# Substitutions in a nanobody against a Weeksellaceae DUF6876 domain-containing protein

Target sequence: MRITDGVKAVADEEKCYWFLDAIVSYQFEEKFKNQEFQVWKIQRIEETKFKLSATNGNKKILVTQDIEYSDFFFSEFTIWKEGGVLLLPSEH

Starting nanobody, numbered sequentially along its chain: EVQLVESGGGLVQTGDSLRLSCAASGSGTRFTNMAWFRQAPGKQRELVARVILPNGTSYADFAKVRFTISRDTAKQTVYLQMSSLRPEDTAVYYCAVVLLAPYYWGQGTQVTVSS

Backbone model:
Amino acid sequence: MRITDGVKAVADEEKCYWFLDAIVSYQFEEKFKNQEFQVWKIQRIEETKFKLSATNGNKKILVTQDIEYSDFFFSEFTIWKEGGVLLLPSEH
Amino acid sequence: EVQLVESGGGLVQTGDSLRLSCAASGSGTRFTNMAWFRQAPGKQRELVARVILPNGTSYADFAKVRFTISRDTAKQTVYLQMSSLRPEDTAVYYCAVVLLAPYYWGQGTQVTVSS
């Protein structure tokens, strides 16, 4: 799995490499193996609690997972996976 | 270098419980995403459960009711508590640290469930 300079910059600043690692770990599941395009998000649901989710870009939800604690600064962060690359939506 | 050492496997009877342990050690890497996988004979390796700092857990469908993953961050150790074991749970269970690259895998521990 490769990441863009933009994804790396956010991961370094926000210390959110765990999110990238989670994306990679889910690729072992069968429902992700034929999904060439994936939209991954973390979204704040409380002060320190987040929801991690993935869709296929056509509003089909592939996974949701509660994250009990993160000090991530923003209320939302979106990463796209196109093939073997993680990128920001703005980098498309 | 990263080392993953699984323990706690063995031969058990249907309905038994078993606790697997995975001790992780090494420097120069993050241990934020650790997981258990299993591989039965003739099948592909499949995810059982994962734990993601900050304290997220997720399970494969077959595991969500009967298995519990937990973590002792101070010891860098991940556990898989398996209960109500069935013959179809027979497999080699692997611990993993999942990173962008590389993945680190343990050598596995055999779990065999007899009827």

Every structure here, and the effect of every sequence change, comes from computation rather than measurement.

## p.Arg30Leu and p.Tyr103Phe

What happens when the nanobody loses a charge in CDR1 and a hydroxyl in CDR3? The mutant ranks lower, so the starting sequence remains the working design. Arg30 originally lies against target Tyr17 and forms a salt bridge with target Asp21, while Tyr103 rests on target Val24 and Phe28. Leucine cannot form that bridge, but with no reliable pose for the mutant, neither substitution can be singled out.

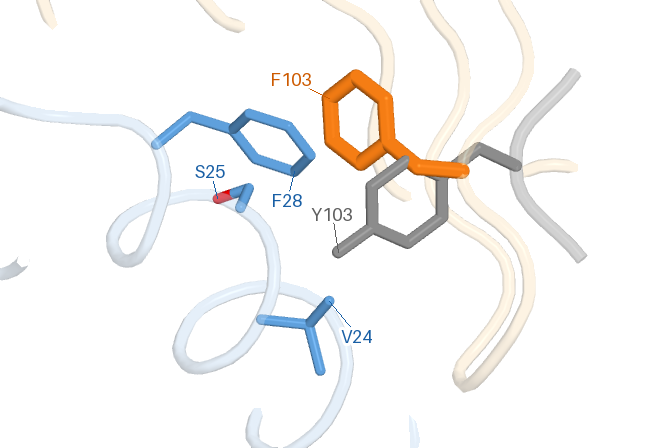
The p.Tyr103Phe substitution, old side chain gray and new one orange, with target Val24, Ser25 and Phe28 in blue. Only one of the repeated predictions is pictured each time, with dashes for its possible hydrogen bonds; a bond that most other predictions lack is treated as absent in the text.

## p.Ile52Leu and p.Gly56Glu

How does CDR2 respond to a shifted branch and an added acid? The pair is computed to be unfavorable. Before the change, Ile52 sits against target Ala22 and Gln65, and Gly56 grazes target Gln65 and Asp66. Glutamate might be repelled by that aspartate, though the mutant's placement is too uncertain to tell.

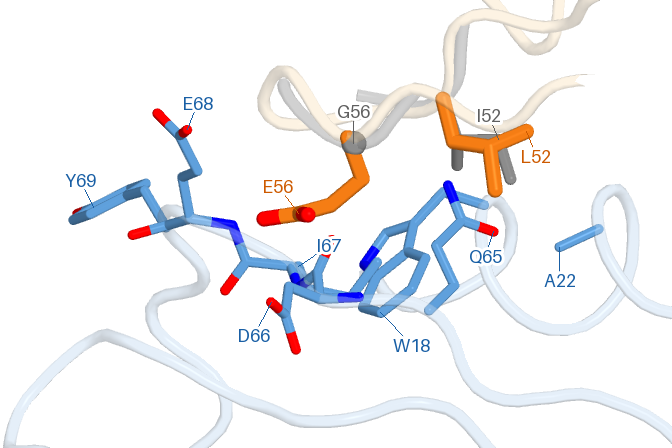
The p.Ile52Leu and p.Gly56Glu mutant laid onto the earlier pose, near target Ala22, Gln65 and Asp66.

## p.Asn33Val

Does position 33 in CDR1 prefer an amide or a small hydrocarbon? Valine ranks far higher, and this mutant becomes the working design. Asparagine touches target Asp21 and hydrogen-bonds to its backbone, whereas valine packs against both Asp21 and Ala22 of the target helix. Binder Arg30 also settles onto Asp21, and the Gly56 backbone gains a hydrogen bond to target Gln65. A close nonpolar fit seems to be worth more here than the lost bond.

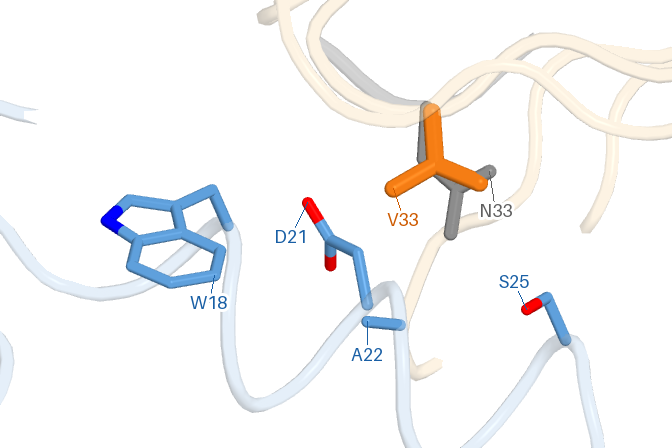
The p.Asn33Val substitution beside target Asp21 and Ala22.

## p.Thr32Asn

What does an amide do one position earlier? It is predicted to destabilize the complex. Like threonine, Asn32 touches target Trp18 and hydrogen-bonds to target Asp21, and it adds packing on the latter. However, binder Arg30 lets go of target Tyr17 and Asp21, a loss that new CDR3 contacts apparently do not offset.

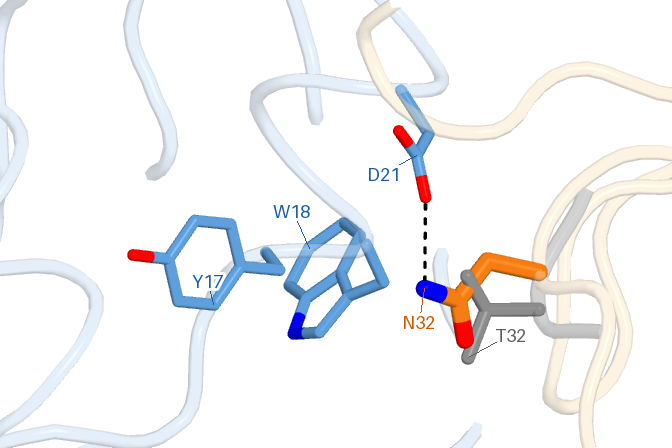
The p.Thr32Asn substitution with target Tyr17, Trp18 and Asp21.

## p.Leu99Trp

How does a large aromatic ring fare in CDR3? The mutant ranks much lower. Leu99 only brushes target Asp21 and Val24, and tryptophan manages just a faint contact with Asp21. Binder Arg30 again loses its salt bridge and packing, so the bulk may disturb neighboring loops while adding little itself.

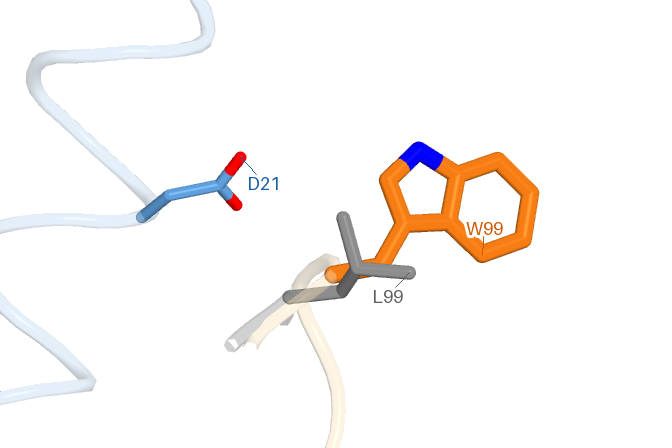
The p.Leu99Trp substitution near target Asp21.

## p.Leu99Asp and p.Leu100Ser

What if both CDR3 leucines turn polar? The change is computed to be strongly unfavorable. Asp99 brings a negative charge close to target Asp21. Leu100 covers target Met1, Ile3, Tyr17 and Leu20, whereas serine makes no lasting contact. Charge repulsion and an uncovered hydrophobic patch could both contribute.

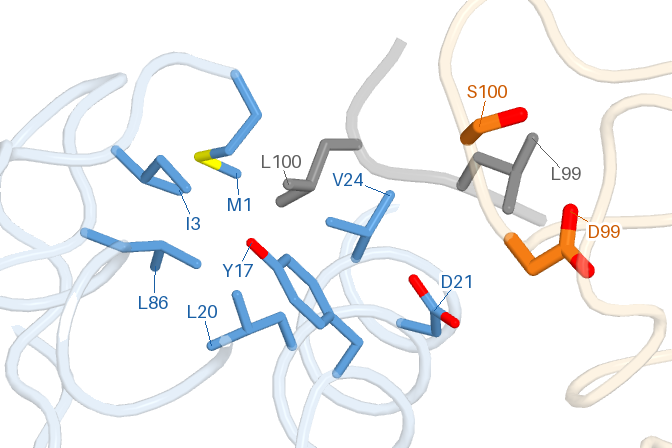
The p.Leu99Asp and p.Leu100Ser substitutions with target Ile3, Tyr17, Leu20 and Asp21.

## p.Thr32Ile, p.Leu53Val, p.Thr57Asn and p.Tyr103Met

What comes of changing all three CDRs at once? This mutant falls far below the working design in rank. Ile32 keeps target Trp18 but cannot hydrogen-bond to target Asp21. The shorter Val53 leaves target Trp18 and Ser70, and Met103 retains target Phe28 without Val24. Asn57, like threonine, only skims target Gln65. Binder Arg30 disengages too, and the cost cannot be divided among the substitutions.

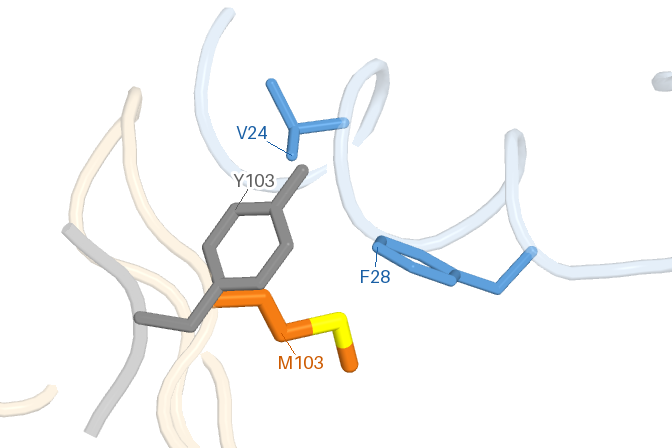
The p.Tyr103Met substitution with target Val24 and Phe28.

## p.Arg30Lys

Are two positive side chains interchangeable in CDR1? Lysine is predicted to destabilize the complex greatly. It keeps none of arginine's hold on target Tyr17 and Asp21, and binder Ile52 and Leu53 slip off target Trp18. Charge alone seems insufficient, perhaps because arginine's flat guanidinium group can both lie against a ring and pair with a carboxylate.

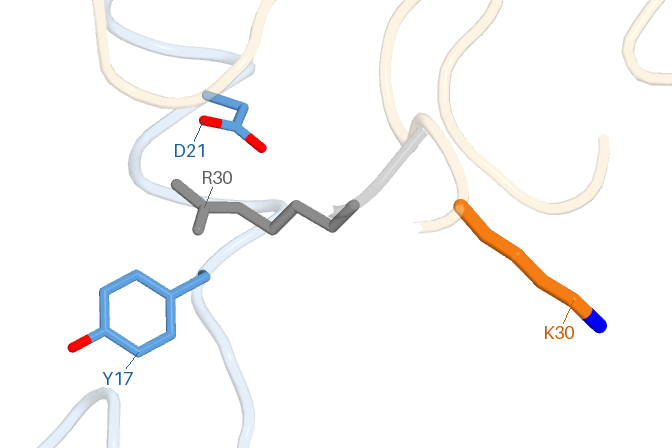
The p.Arg30Lys substitution near target Tyr17 and Asp21.

## p.Thr32Ile and p.Ile52Leu

How do two aliphatic replacements in CDR1 and CDR2 behave together? They rank far lower. In the working design, Thr32 touches target Trp18 and hydrogen-bonds to target Asp21, while Ile52 fits against target Trp18, Ala22 and Ile67. The lost hydroxyl or the altered branching could matter, but no dependable arrangement emerges to show which.

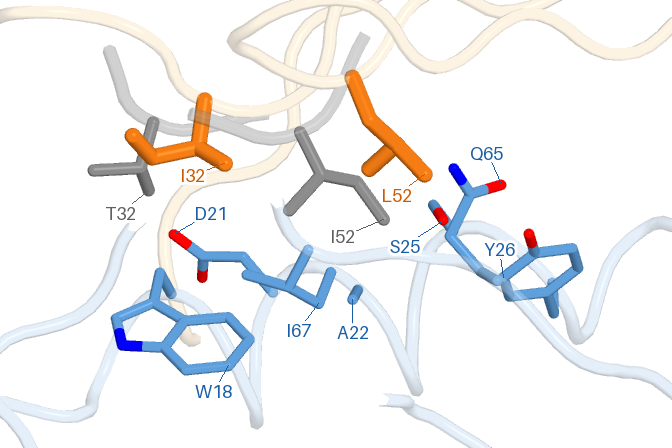
The p.Thr32Ile and p.Ile52Leu substitutions with target Trp18, Asp21, Ala22 and Ile67.

## p.Ser58Thr

What difference does one methyl group make in CDR2? It is computed to be highly unfavorable. Threonine preserves serine's hydrogen bond to target Tyr26, so the local contact does not explain the result. Farther away, binder Arg30 parts from target Asp21 and Leu100 from target Met1, which may reflect a shift of the whole nanobody.

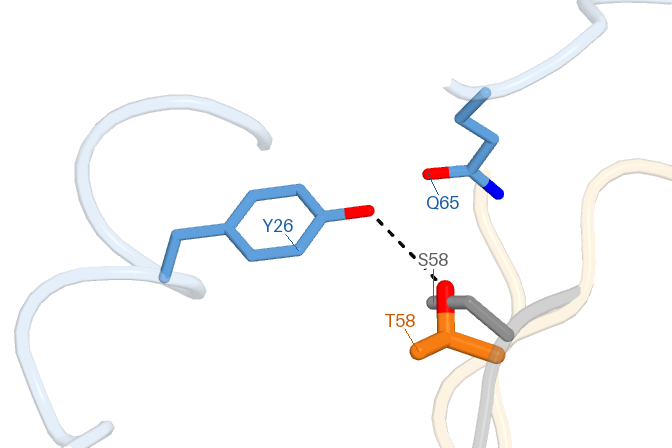
The p.Ser58Thr substitution beside target Tyr26 and Gln65.

## p.Arg30Tyr

How does an aromatic side chain compare with arginine in CDR1? The mutant ranks lower. Tyr30 neither packs on target Tyr17 nor replaces the salt bridge to target Asp21. As with lysine, the position falls out of contact, suggesting that this arrangement of the loops relies on arginine's combination of shape and charge.

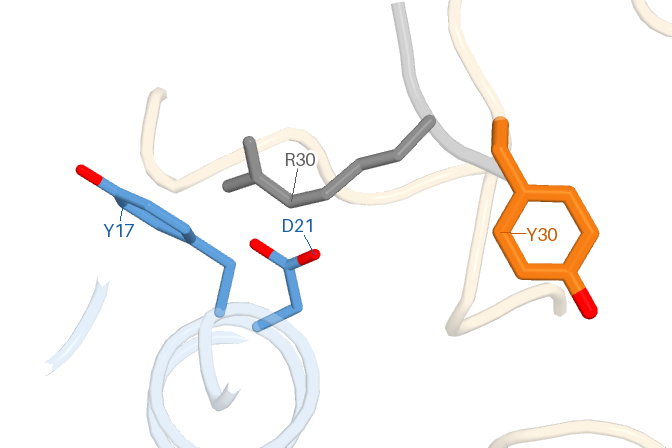
The p.Arg30Tyr substitution near target Tyr17 and Asp21.

## p.Val98Tyr

What does a ring do in place of CDR3's valine? A large destabilization of the complex is predicted. Val98 nestles against target Val24 and Ser25, while tyrosine trades Val24 for Phe28. Binder Leu47 loses target Glu29, and Ser58 loses its hydrogen bond to target Tyr26. The ring is probably too large to sit here without displacing other contacts.

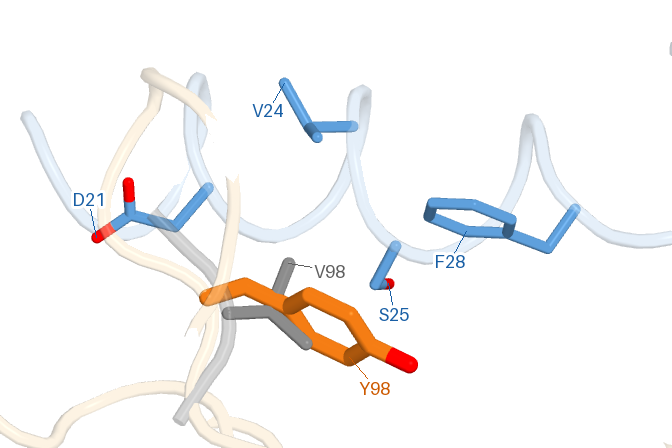
The p.Val98Tyr substitution with target Val24, Ser25 and Phe28.

## p.Leu100Met

Which hydrophobic side chain suits this CDR3 position, branched or flexible? Methionine ranks much lower. It keeps target Ile3, Tyr17 and Leu20, drops target Met1, and gains a backbone hydrogen bond to target Asp21. Meanwhile binder Arg30 loses its contacts. Several lower-ranked mutants show this same exchange, so the backbone bond alone appears a poor replacement for the salt bridge.

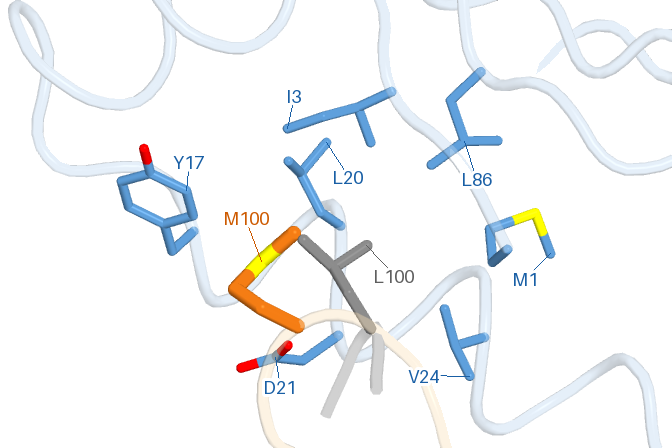
The p.Leu100Met substitution among target Met1, Ile3, Tyr17, Leu20 and Asp21.

## p.Thr32Asn and p.Tyr103Arg

What happens when the CDR1 asparagine returns alongside a CDR3 arginine? The pair is computed to be favorable, and both enter the working design. Asn32 touches target Trp18 without threonine's hydrogen bond to target Asp21, and Arg103 keeps target Phe28 but not Val24. Binder Ile52 gains target Gln65, and this time Arg30 stays engaged. Since p.Thr32Asn alone ranks lower, Arg103 evidently helps in this pairing, although its own contacts do not reveal why.

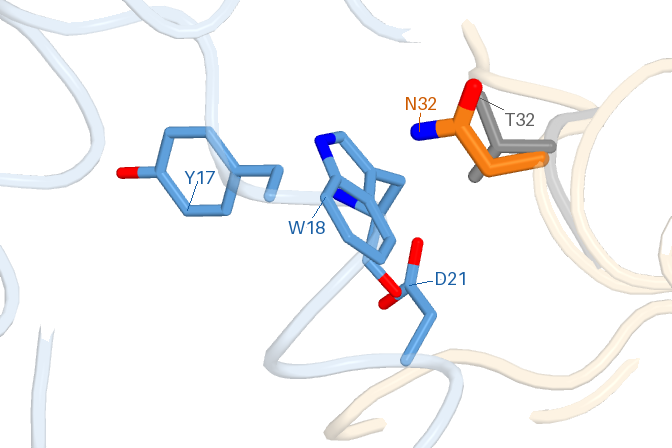
The p.Thr32Asn substitution from this pair, with target Tyr17, Trp18 and Asp21.

## p.Ala101Leu

What follows from lengthening the CDR3 alanine? The substitution is predicted to destabilize the complex markedly. Ala101 has no stable partner, and leucine just reaches target Met1. Binder Arg30 stops packing on target Asp21, and Ile52 on target Gln65. With these neighbors, the larger side chain seems to find no surface to cover.

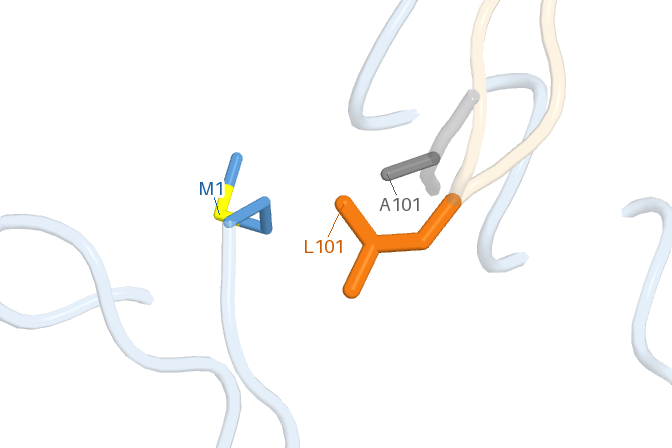
The p.Ala101Leu substitution near target Met1.

## p.Val98Ile

How does position 98 take one extra carbon? The mutant ranks about the same, and the working design keeps valine. Isoleucine retains target Val24 and Ser25 and also reaches target Phe28, while binder Leu100 regains target Tyr17. Compared with tyrosine, a compact branched residue appears to fit, though additional contacts need not bring a predicted gain.

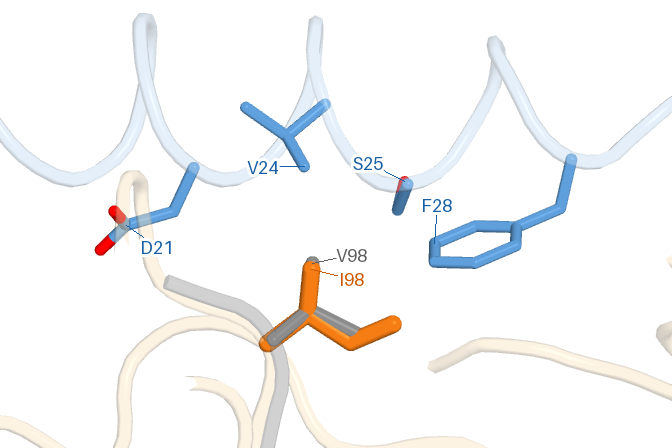
The p.Val98Ile substitution with target Val24, Ser25 and Phe28.

## p.Gly56Ser, p.Leu100Arg, p.Ala101Leu and p.Arg103Ala

What results from rearranging CDR3 while adding a hydroxyl to CDR2? The combination is predicted to stabilize the complex, and all four substitutions join the working design. Arg100 forms a salt bridge with target Asp12 and lies on target Tyr17. Leu101 takes over target Ile3 and Leu20, previously covered by Leu100. The backbones of both new residues hydrogen-bond to target Asp21, as does binder Asn32, while Arg30 withdraws. Ala103 still touches target Phe28.

In CDR2, Ser56 goes beyond glycine's glancing contact, packing on target Ile67 and hydrogen-bonding to target Gln65 and the Glu68 backbone. No single substitution can claim the gain, but the contrast with p.Ala101Leu alone suggests that Leu101 may need position 100 to vacate the hydrophobic patch.

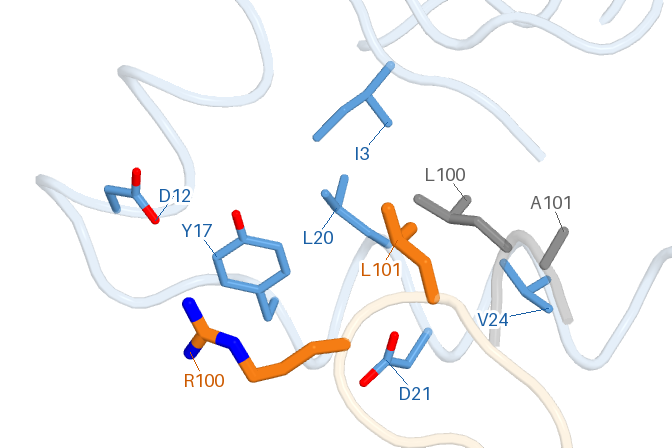
The p.Leu100Arg and p.Ala101Leu substitutions, with the old binder laid onto the new pose, near target Ile3, Asp12, Tyr17, Leu20 and Asp21.

## p.Pro54Glu

What happens when CDR2 swaps a rigid proline for an acid? The mutant ranks higher and becomes the working design. Pro54 rests on target Tyr69, whereas glutamate has no persistent partner. Yet binder Ile52 gains target Gln65 and Ile67, and Leu53 gains target Trp18, even as Ser56 and Ser58 each give up a contact with Gln65. Removing proline's constraint may let the loop seat its hydrophobic residues better.

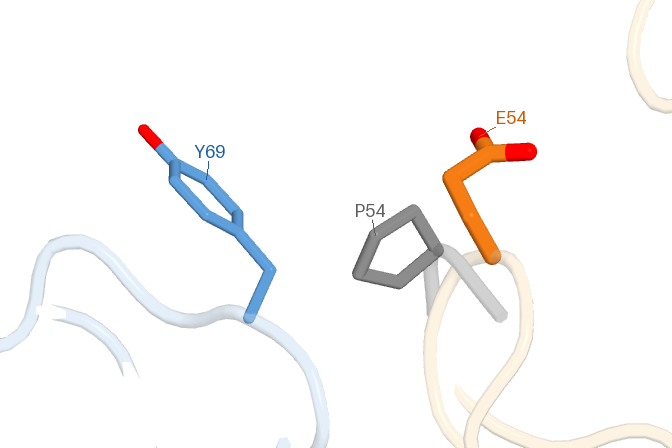
The p.Pro54Glu substitution near target Tyr69.

## p.Asn55Tyr and p.Ser56Tyr

How do two adjacent aromatic residues fare in CDR2? They are computed to be very unfavorable, leaving the working design unchanged. Tyr55 loses asparagine's contact with target Glu68. Tyr56 stays on target Ile67 but exchanges serine's hydrogen bond to the target Glu68 backbone for one from its own backbone to target Gln65. Binder Ile52 loses Gln65 and Ile67, so the rings together may crowd the loop out of position.

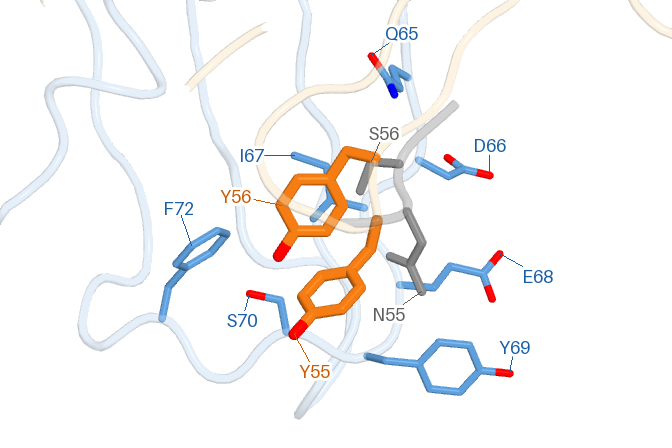
The p.Asn55Tyr and p.Ser56Tyr substitutions with target Gln65, Ile67 and Glu68.

## What the predictions favor

The best design overall carries p.Thr32Asn, p.Asn33Val, p.Pro54Glu, p.Gly56Ser, p.Leu100Arg, p.Ala101Leu and p.Tyr103Ala. It ranks far above the start, and its interface is predicted with confidence.

Final sequence: EVQLVESGGGLVQTGDSLRLSCAASGSGTRFNVMAWFRQAPGKQRELVARVILENSTSYADFAKVRFTISRDTAKQTVYLQMSSLRPEDTAVYYCAVVLRLPAYWGQGTQVTVSS

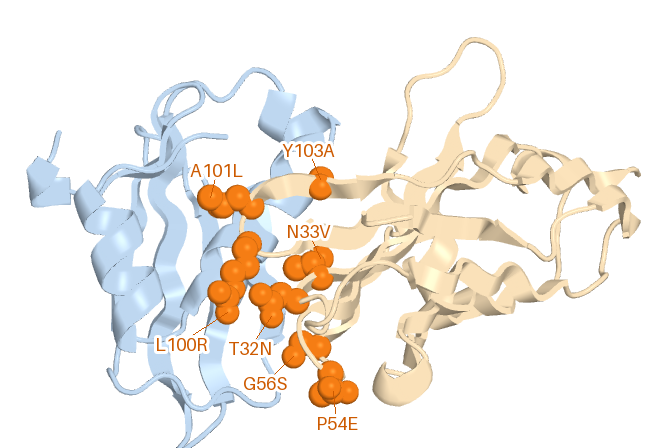
The final complex, target pale blue and binder pale orange, with side chains that differ from the start as orange spheres.

Along the target's helical surface, the predictions favor compact hydrophobic side chains: binder Val33 against target Asp21, Ala22 and Ser25, and valine or isoleucine at 98 against target Val24 and Ser25. Target Ile3 and Leu20 are best covered by a leucine, from position 100 or, in the rearranged CDR3, from 101. Target Asp21 calls for polar partners, either binder Arg30 or Asn32 together with the backbone at 100 and 101, where Arg100 also covers target Tyr17.

In CDR2, the favored design places aliphatic Ile52 and Leu53 on target Trp18, with small polar residues at 55 to 58 along target Gln65 to Glu68. Glutamate is preferred to proline at 54. Binder Arg50 bonds to target Ser25, Tyr26 and Glu29, and framework Phe37 and Trp105 rest on target Phe28, although these three binder positions remain untested.

The predictions argue against large rings at 98, at 99, or at 55 and 56 together, and against the mutant that sets an acid beside target Asp21 while stripping Leu100. They also disfavor removing Arg30's contacts without the wider rearrangement, and even lysine at 30, threonine at 58 and methionine at 100 are costly. Asn32 and Leu101 are favored only in combination with other substitutions, so each is best judged with its partners.